The target is a bacterial protein containing a peptidase A2 domain, and the binder is a nanobody, numbered sequentially along its chain.

Target sequence: MGTFFQTIEIAASLSGPFEAIEVLVDTGASYTWIPSPALSRLDTVPLFREQFILADGSIIEREATQIVVRLKDRSLFTICIYGDEGSMPLLGAVTLEEFGLGVDPINKRLIRVPLYLV

Starting nanobody: DVQLVESGGGLVHPGGSLRLSCAASGRTSSIYAMGWFRQAPGKDREFVAAISLLAGSTYYADSVQGRFTISRDNDKNSVYLQMNSLKPEDTAVYYCAAKKEYLINWGAEEFDYWGRGTQVTVSS

Predicted starting complex, target first:
């Protein structure tokens, strides 16, 4: 899977205010992760907690919320995990699928992905 | 803590060039971006340029777009401002600044660390 940085805009609501942030596009992550200090600047509120199994089999728990992501002229709600301070902001696979986007690993960019109807 | 040291300021004729340098030292691993502000006498400090140490993206004030170029050393925590086609209006003290916050907002209040500044004078 290609990894590269993408600028997106994020907000707590559809009406904004929106703030720009650079995120690592990471299809190995299910959910989008944003460092907690950045989410606090947006006045998001935690909605639930989620458990994650790390590569070593240990379990961590993180707070989660919904944020609005603005990308490619769309604004959509997506699940977002509160990441640790200093952690890498990640744009996850669920968010990409919600936007109908895939990764072009050669050109390191997001592309529209048509869905097959069978 | 993080310390920022500027160098490269000086006197230059209009149309000339200068290259500013800023070296960051200390606990630099948490810095998201570095950039330059300037302050002319009697004016507010204004944003000039910034570079993300995460993605390498560059950002410029409209007044310097196309004339100034910000760049960085890989993994050396240094940034540079190449200033070309200098005008008398570019005369100011130039400050290196660094921020920890990931959000792309270049207001001076968003920057956590500041250098002492270096004078750039463009005189006819």
């Amino acid at each position: 899977m290609g990894t590269f940085f993408q600028t997106i805009e994020i907000a707590a609501s559809l009406s904004g205010p929106f703030e720009a942030i650079e995120v690592l596009v990471d299809t190995g992550a299910s959910y989008t992760w944003i460092p907690s200090p950045a989410l606090s600047r947006l006045d998001t509120v935690p909605l639930f907690r989620e458990q994650f199994i790390l590569a070593d089999g240990s379990i961590i728990e993180r707070e989660a919320t919904q944020i609005v992501v603005r990308l490619k002229d769309r604004s959509l709600f997506t699940i977002c995990i509160y990441g640790d301070e200093g952690s890498m902001p990640l744009l996850g696979a669920v968010t990409l699928e919600e936007f109908g986007l895939g990764v072009d690993p050669i050109n390191k960019r997001l592309i529209r992905v048509p869905l097959y109807l069978v | 803590d993080v310390q920022l040291v500027e160098s490269g300021g000086g006197l230059v004729h209009p149309g000339g060039s200068l290259r500013l340098s800023c070296a960051a030292s200390g606990r630099t691993s948490s810095i998201y971006a570095m950039g330059w502000f300037r302050q002319a006498p009697g004016k507010d400090r204004e944003f000039v340029a910034a570079i993300s140490l995460l993605a390498g993206s560059t950002y410029y004030a409209d007044s310097v777009q196309g004339r100034f170029t910000i760049s960085r050393d890989n993994d050396k925590n240094s940034v540079y401002l190449q200033m070309n086609s200098l005008k008398p209006e570019d005369t100011a003290v130039y400050y290196c600044a660094a921020k920890k916050e990931y959000l792309i907002n270049w207001g001076a209040e968003e920057f956590d660390y500041w250098g002492r500044g270096t004078q750039v004078t463009v005189s006819s």

The site centres on a target strand running from E19 to E22, flanked by F5, a helix bearing A38 and R41, and a loop from G86 to P89. The nanobody's Y32 (CDR1) and S52, S57 and Y59 (CDR2) hydrogen-bond to the target's E22, while CDR3 lies along the strand. Each step changes the parent sequence, the best nanobody so far. All structures and binding effects here are computed, and none has been measured.

## Step 1: A55S+L103V

In CDR2, A55 rests on the target's F5; in CDR3, L103 lies against the target's E19, I21, A38 and R41. The variant underperforms in silico, and the parent stays. S55 gains a hydrogen bond to the target's E22, but the binder's S57 and Y59 lose theirs. The shorter V103 touches only E19, so an underfilled hollow between strand and helix may be the cost.

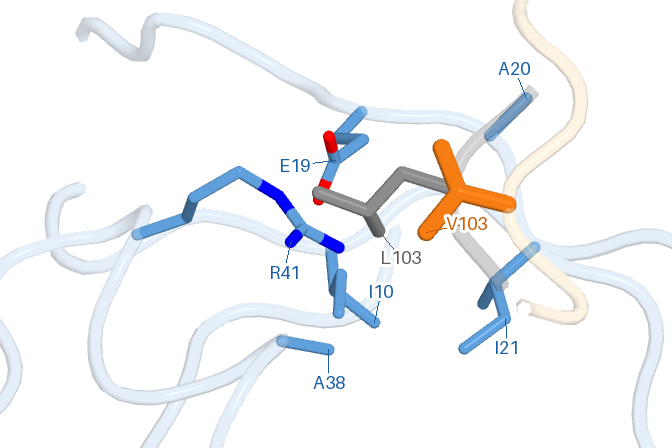
L103V near the target's E19, I21, A38 and R41, with the old side chain gray, the new one orange and target residues blue. Only one of the repeated predictions is pictured each time, with dashes for its possible hydrogen bonds; a bond that most other predictions lack is treated as absent in the text.

## Step 2: Y102F+N105K

Within CDR3, Y102 contacts the target's I21, P35, G86 and P89 and hydrogen-bonds to the backbone of G86 and S87, whereas N105 has no steady partner. This pair comes out ahead in the prediction, and both changes enter the parent sequence. F102 keeps the packing without the hydrogen bonds. K105 forms a salt bridge with the target's E19, which plausibly outweighs its closeness to the positive R41.

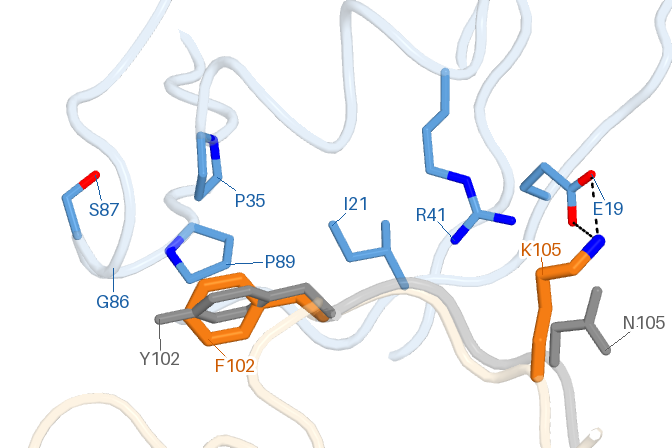
Y102F+N105K with the target's E19, I21, P35, R41, G86, S87 and P89.

## Step 3: L54N+A55S+I104L

L54 touches the target's F5 and M88, and A55 touches F5. I104 sits against the target's A20, I21 and E22, bonding backbone to backbone with A20. The result is a poorer predicted binder and is set aside. L104 keeps the backbone bond, but N54 loses M88, and as S55 bonds to E22, the binder's Y59 again lets go. Small losses may add up, with no single change clearly responsible.

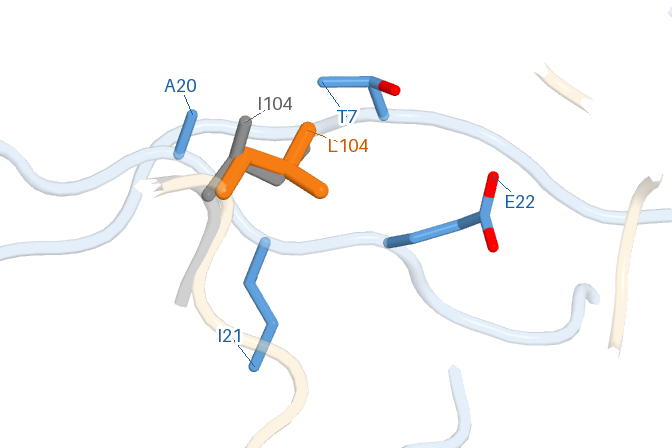
I104L beside the target's T7, A20, I21 and E22.

## Step 4: S57R+E101D

S57 hydrogen-bonds to the target's E22, and E101 in CDR3 lies against the target's R41 in a salt bridge. In silico, the variant underperforms by a wide margin and is dropped. R57 bonds to the target's T7 instead of E22. The shorter D101 keeps the salt bridge but not the packing, and the binder's F102 and L103 also shed contacts. Both loops seem to sit less snugly.

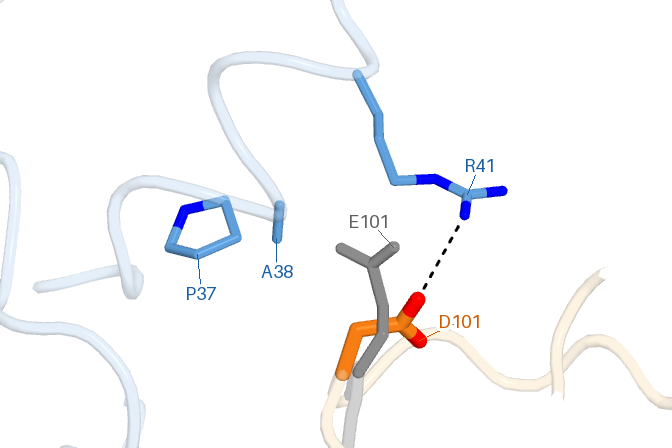
E101D beside the target's P37, A38 and R41.

## Step 5: A55N+F102W

A55 meets the target's F5, while F102 lies among the target's I21, P35, G86 and P89. The prediction puts this variant far behind, leaving the parent in place. No reliable binding arrangement emerges, so there are no new contacts to read. Both replacements are larger, and crowding is one possibility.

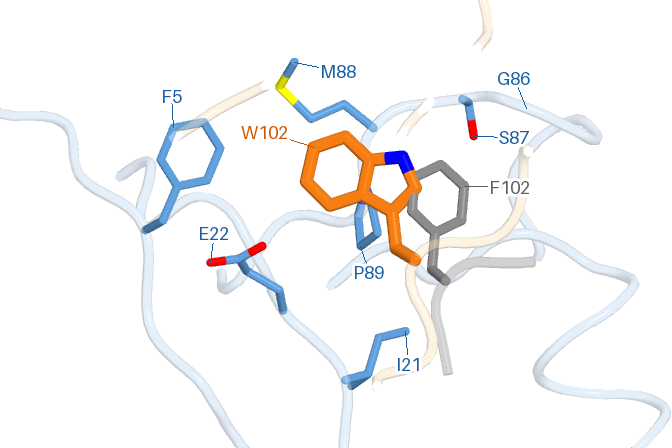
F102W with the target's F5, I21, E22 and G86 to P89.

## Step 6: Y32R+S52R+L103F

Y32 and S52 both hydrogen-bond to the target's E22, and L103 occupies the hollow between the target's strand and helix. Together the changes give a much poorer predicted binder, and none is kept. Its placement is uncertain. Although arginine complements glutamate in charge, two long, positive side chains may not fit around E22. The effect of F103 cannot be separated from theirs.

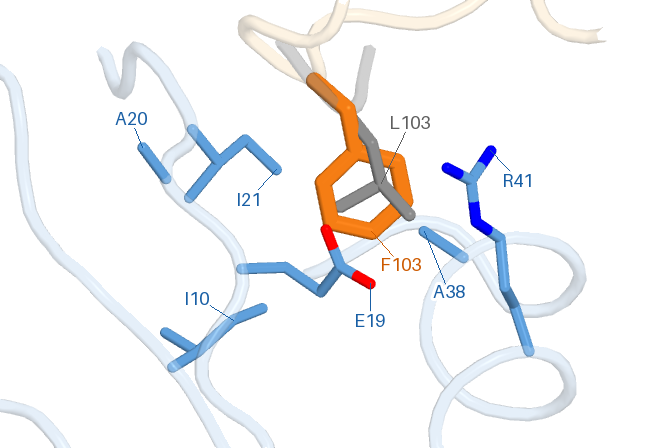
L103F among the target's I10, E19, A20, I21, A38 and R41.

## Step 7: Y32N+A55F

Y32 leans on and bonds to the target's E22, and A55 sits against the target's F5. The variant heavily underperforms in silico, so the parent stands. With no dependable model of the complex, the cause is open: asparagine may fall short of E22, or phenylalanine may need more room than position 55 offers.

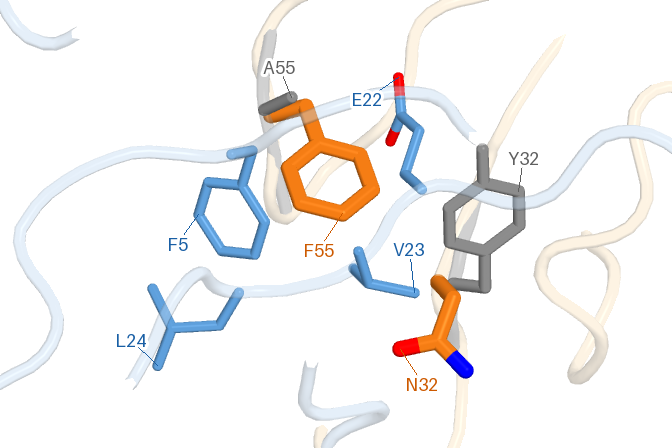
Y32N+A55F laid onto the parent's pose, with the target's F5, E22, V23 and L24.

## Step 8: S52T+A55H+F102W

S52 bonds to the target's E22, A55 touches its F5, and F102 spans its I21, P35, G86 and P89. This combination comes out far behind in the prediction and is discarded. H55 bonds to E22, and W102 shifts toward F5, E22 and M88. Yet T52 only grazes E22, and the binder's S57 and Y59 lose their bonds to it. The added bulk probably disrupts the hydroxyl cluster around that glutamate.

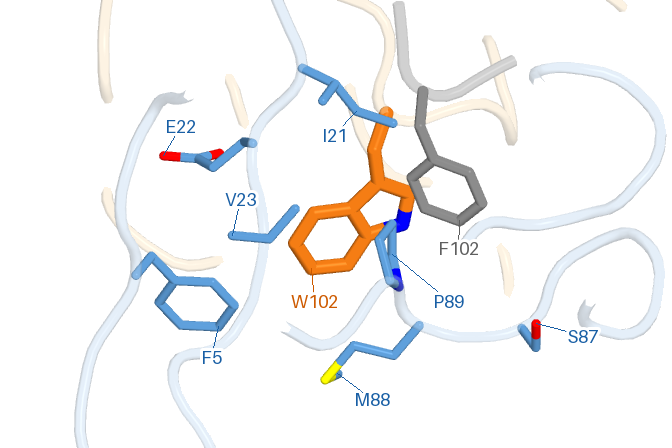
F102W with the target's F5, I21, E22, V23, S87, M88 and P89.

## Step 9: S57D+L103I

S57 donates a hydrogen bond to the target's E22, and L103 contacts the target's E19, I21, A38 and R41. A far poorer predicted binder results, and the parent is retained. The variant finds no convincing position on the target. Aspartate would replace a donor with a negative charge beside E22, a likely repulsion, and isoleucine's early branching may suit the hollow less well.

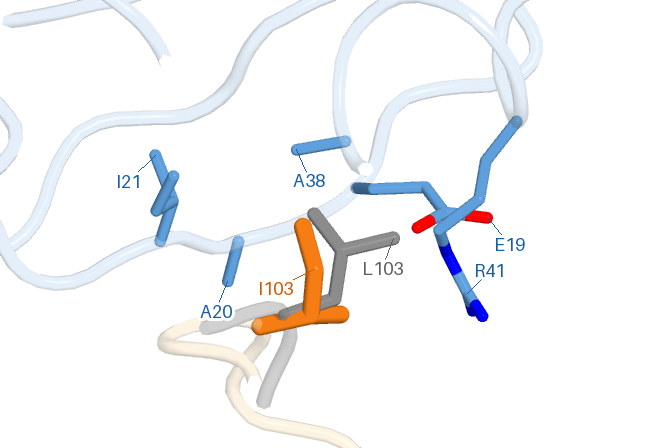
L103I near the target's E19, A20, I21, A38 and R41.

## Step 10: F102Y+L103F+I104L

These CDR3 neighbours cover much of the site: F102 on the target's I21, P35, G86 and P89, L103 in its hollow, and I104 along its A20 to E22. The variant outperforms the parent in silico, and all three changes are carried forward. Y102 recovers hydrogen bonds to the target's G86 and S87 backbone, and L104 preserves the backbone link to A20. F103 keeps leucine's partners and also reaches the target's I10 and L42. Fuller hydrophobic burial is a likely contributor, which would point to the arginines as the trouble in step 6.

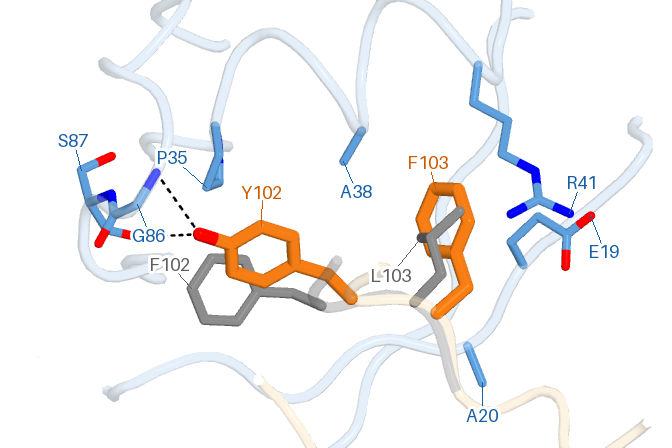
F102Y+L103F with the target's E19, A20, P35, A38, R41, G86 and S87.

## Step 11: Y32F+L54N

Y32 hydrogen-bonds to the target's E22, and L54 covers the target's F5, M88 and P89. The variant comes out about level in the prediction, and the parent is unchanged. F32 rests against E22 without bonding, and N54 still touches F5 and M88. Neither the tyrosine hydroxyl nor the leucine appears essential here.

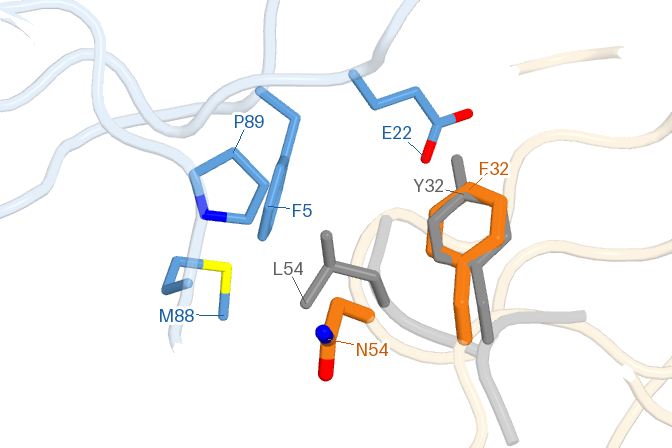
Y32F+L54N with the target's F5, E22, M88 and P89.

## Step 12: Y59K+Y102H+L104G

Y59 bonds to the target's E22, Y102 bridges its I21 and its G86 loop, and L104 lies on its A20 and E22. In silico this set greatly underperforms and goes no further. No trustworthy complex is obtained. Glycine removes a packing side chain and may loosen the backbone that pairs with A20, but either other change could matter as much.

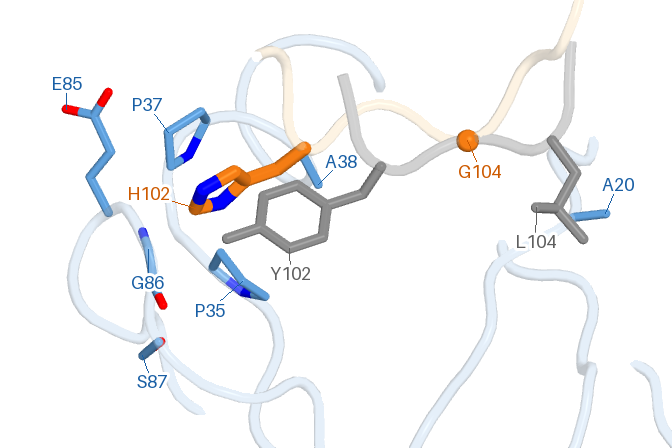
Y102H+L104G laid onto the parent's pose, with the target's A20, P35, P37, A38 and E85 to S87.

## Step 13: S57T+F103Q

S57 bonds to the target's E22, while F103 nestles among the target's I10, E19, I21, A38, R41 and L42. The variant is a much poorer predicted binder and is not adopted. Its docking is unresolved. Polar glutamine would be ill suited to a largely hydrophobic hollow, and threonine's extra methyl may hinder the approach to E22.

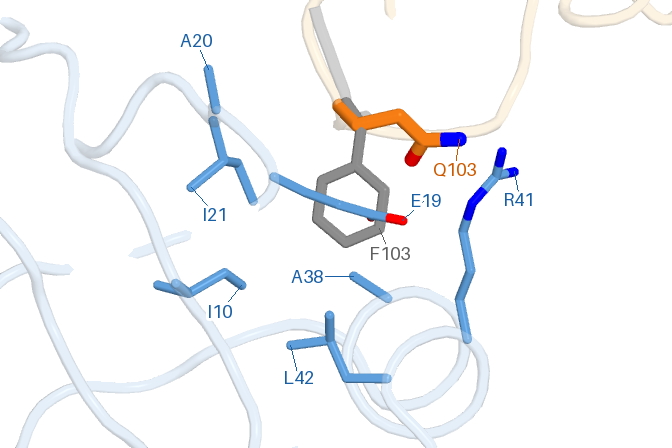
F103Q among the target's I10, E19, A20, I21, A38, R41 and L42.

## Step 14: A55S+Y102V

A55 now touches the target's F5 and E22. Y102 contacts the target's I21, P35 and P89 and bonds to its G86 and S87 backbone. The pair comes out ahead in the prediction and joins the parent sequence. S55 bonds to E22, this time without displacing the binder's S57. V102 touches only I21, but the binder's Y32 leaves E22 and takes over the bonds to G86 and S87. The smaller side chain apparently makes room for this exchange.

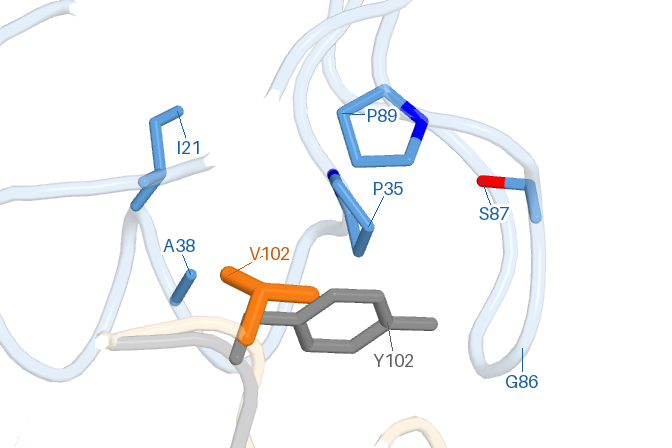
Y102V with the target's I21, P35, A38, G86, S87 and P89.

## Step 15: L54F+V102Y+F103W

L54 lies on the target's F5, M88 and P89, V102 touches its I21, and F103 fills its hollow. The variant falls far behind in the prediction, and the parent holds. W103 keeps phenylalanine's partners and adds the target's A20, while F54 loses P89. Y102 contacts M88 and P89, and the binder's Y32 retreats from the target's loop to E22. Since Y102 was tolerated earlier, the combined bulk may be at fault, though the contacts do not fully explain so large a drop.

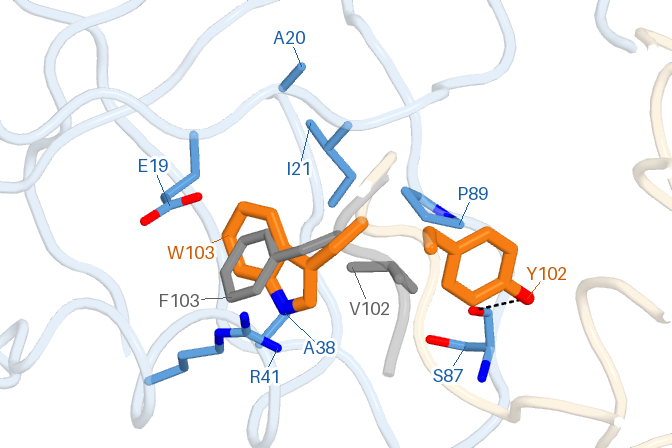
V102Y+F103W with the target's E19, A20, I21, A38, R41, S87 and P89.

## The resulting design

The best design comes from step 14 and carries A55S+Y102V+L103F+I104L+N105K. It is a far better predicted binder than the start, with a confidently modelled interface.

Final nanobody: DVQLVESGGGLVHPGGSLRLSCAASGRTSSIYAMGWFRQAPGKDREFVAAISLLSGSTYYADSVQGRFTISRDNDKNSVYLQMNSLKPEDTAVYYCAAKKEVFLKWGAEEFDYWGRGTQVTVSS

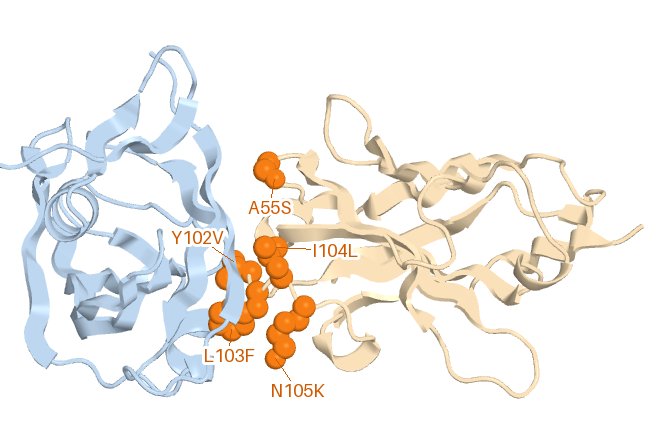
The whole final complex, with the target pale blue, the binder pale orange and side chains that differ from the start as orange spheres.

The predictions favor small hydroxyl donors around the target's E22: serines at binder positions 52 and 57, and in the final setting at 55. They favor phenylalanine at 103 for the hollow lined by the target's I10, I21, A38 and L42, and leucine or isoleucine at 104, with its backbone paired to the target's A20. The target's G86 and S87 backbone accepts a tyrosine from either 102 or 32, with valine at 102 accompanying the latter. Around this core, the binder's L54 covers the target's F5 and M88, and charges are matched: the binder's K105 with E19, K100 with E85, and E101 and E110 with R41.

What the predictions disfavor, always judged from combined changes, is replacing S52 or S57, going larger than serine at 55, putting tryptophan at 102 or 103, leaving 103 small or polar, and stripping 104 to glycine.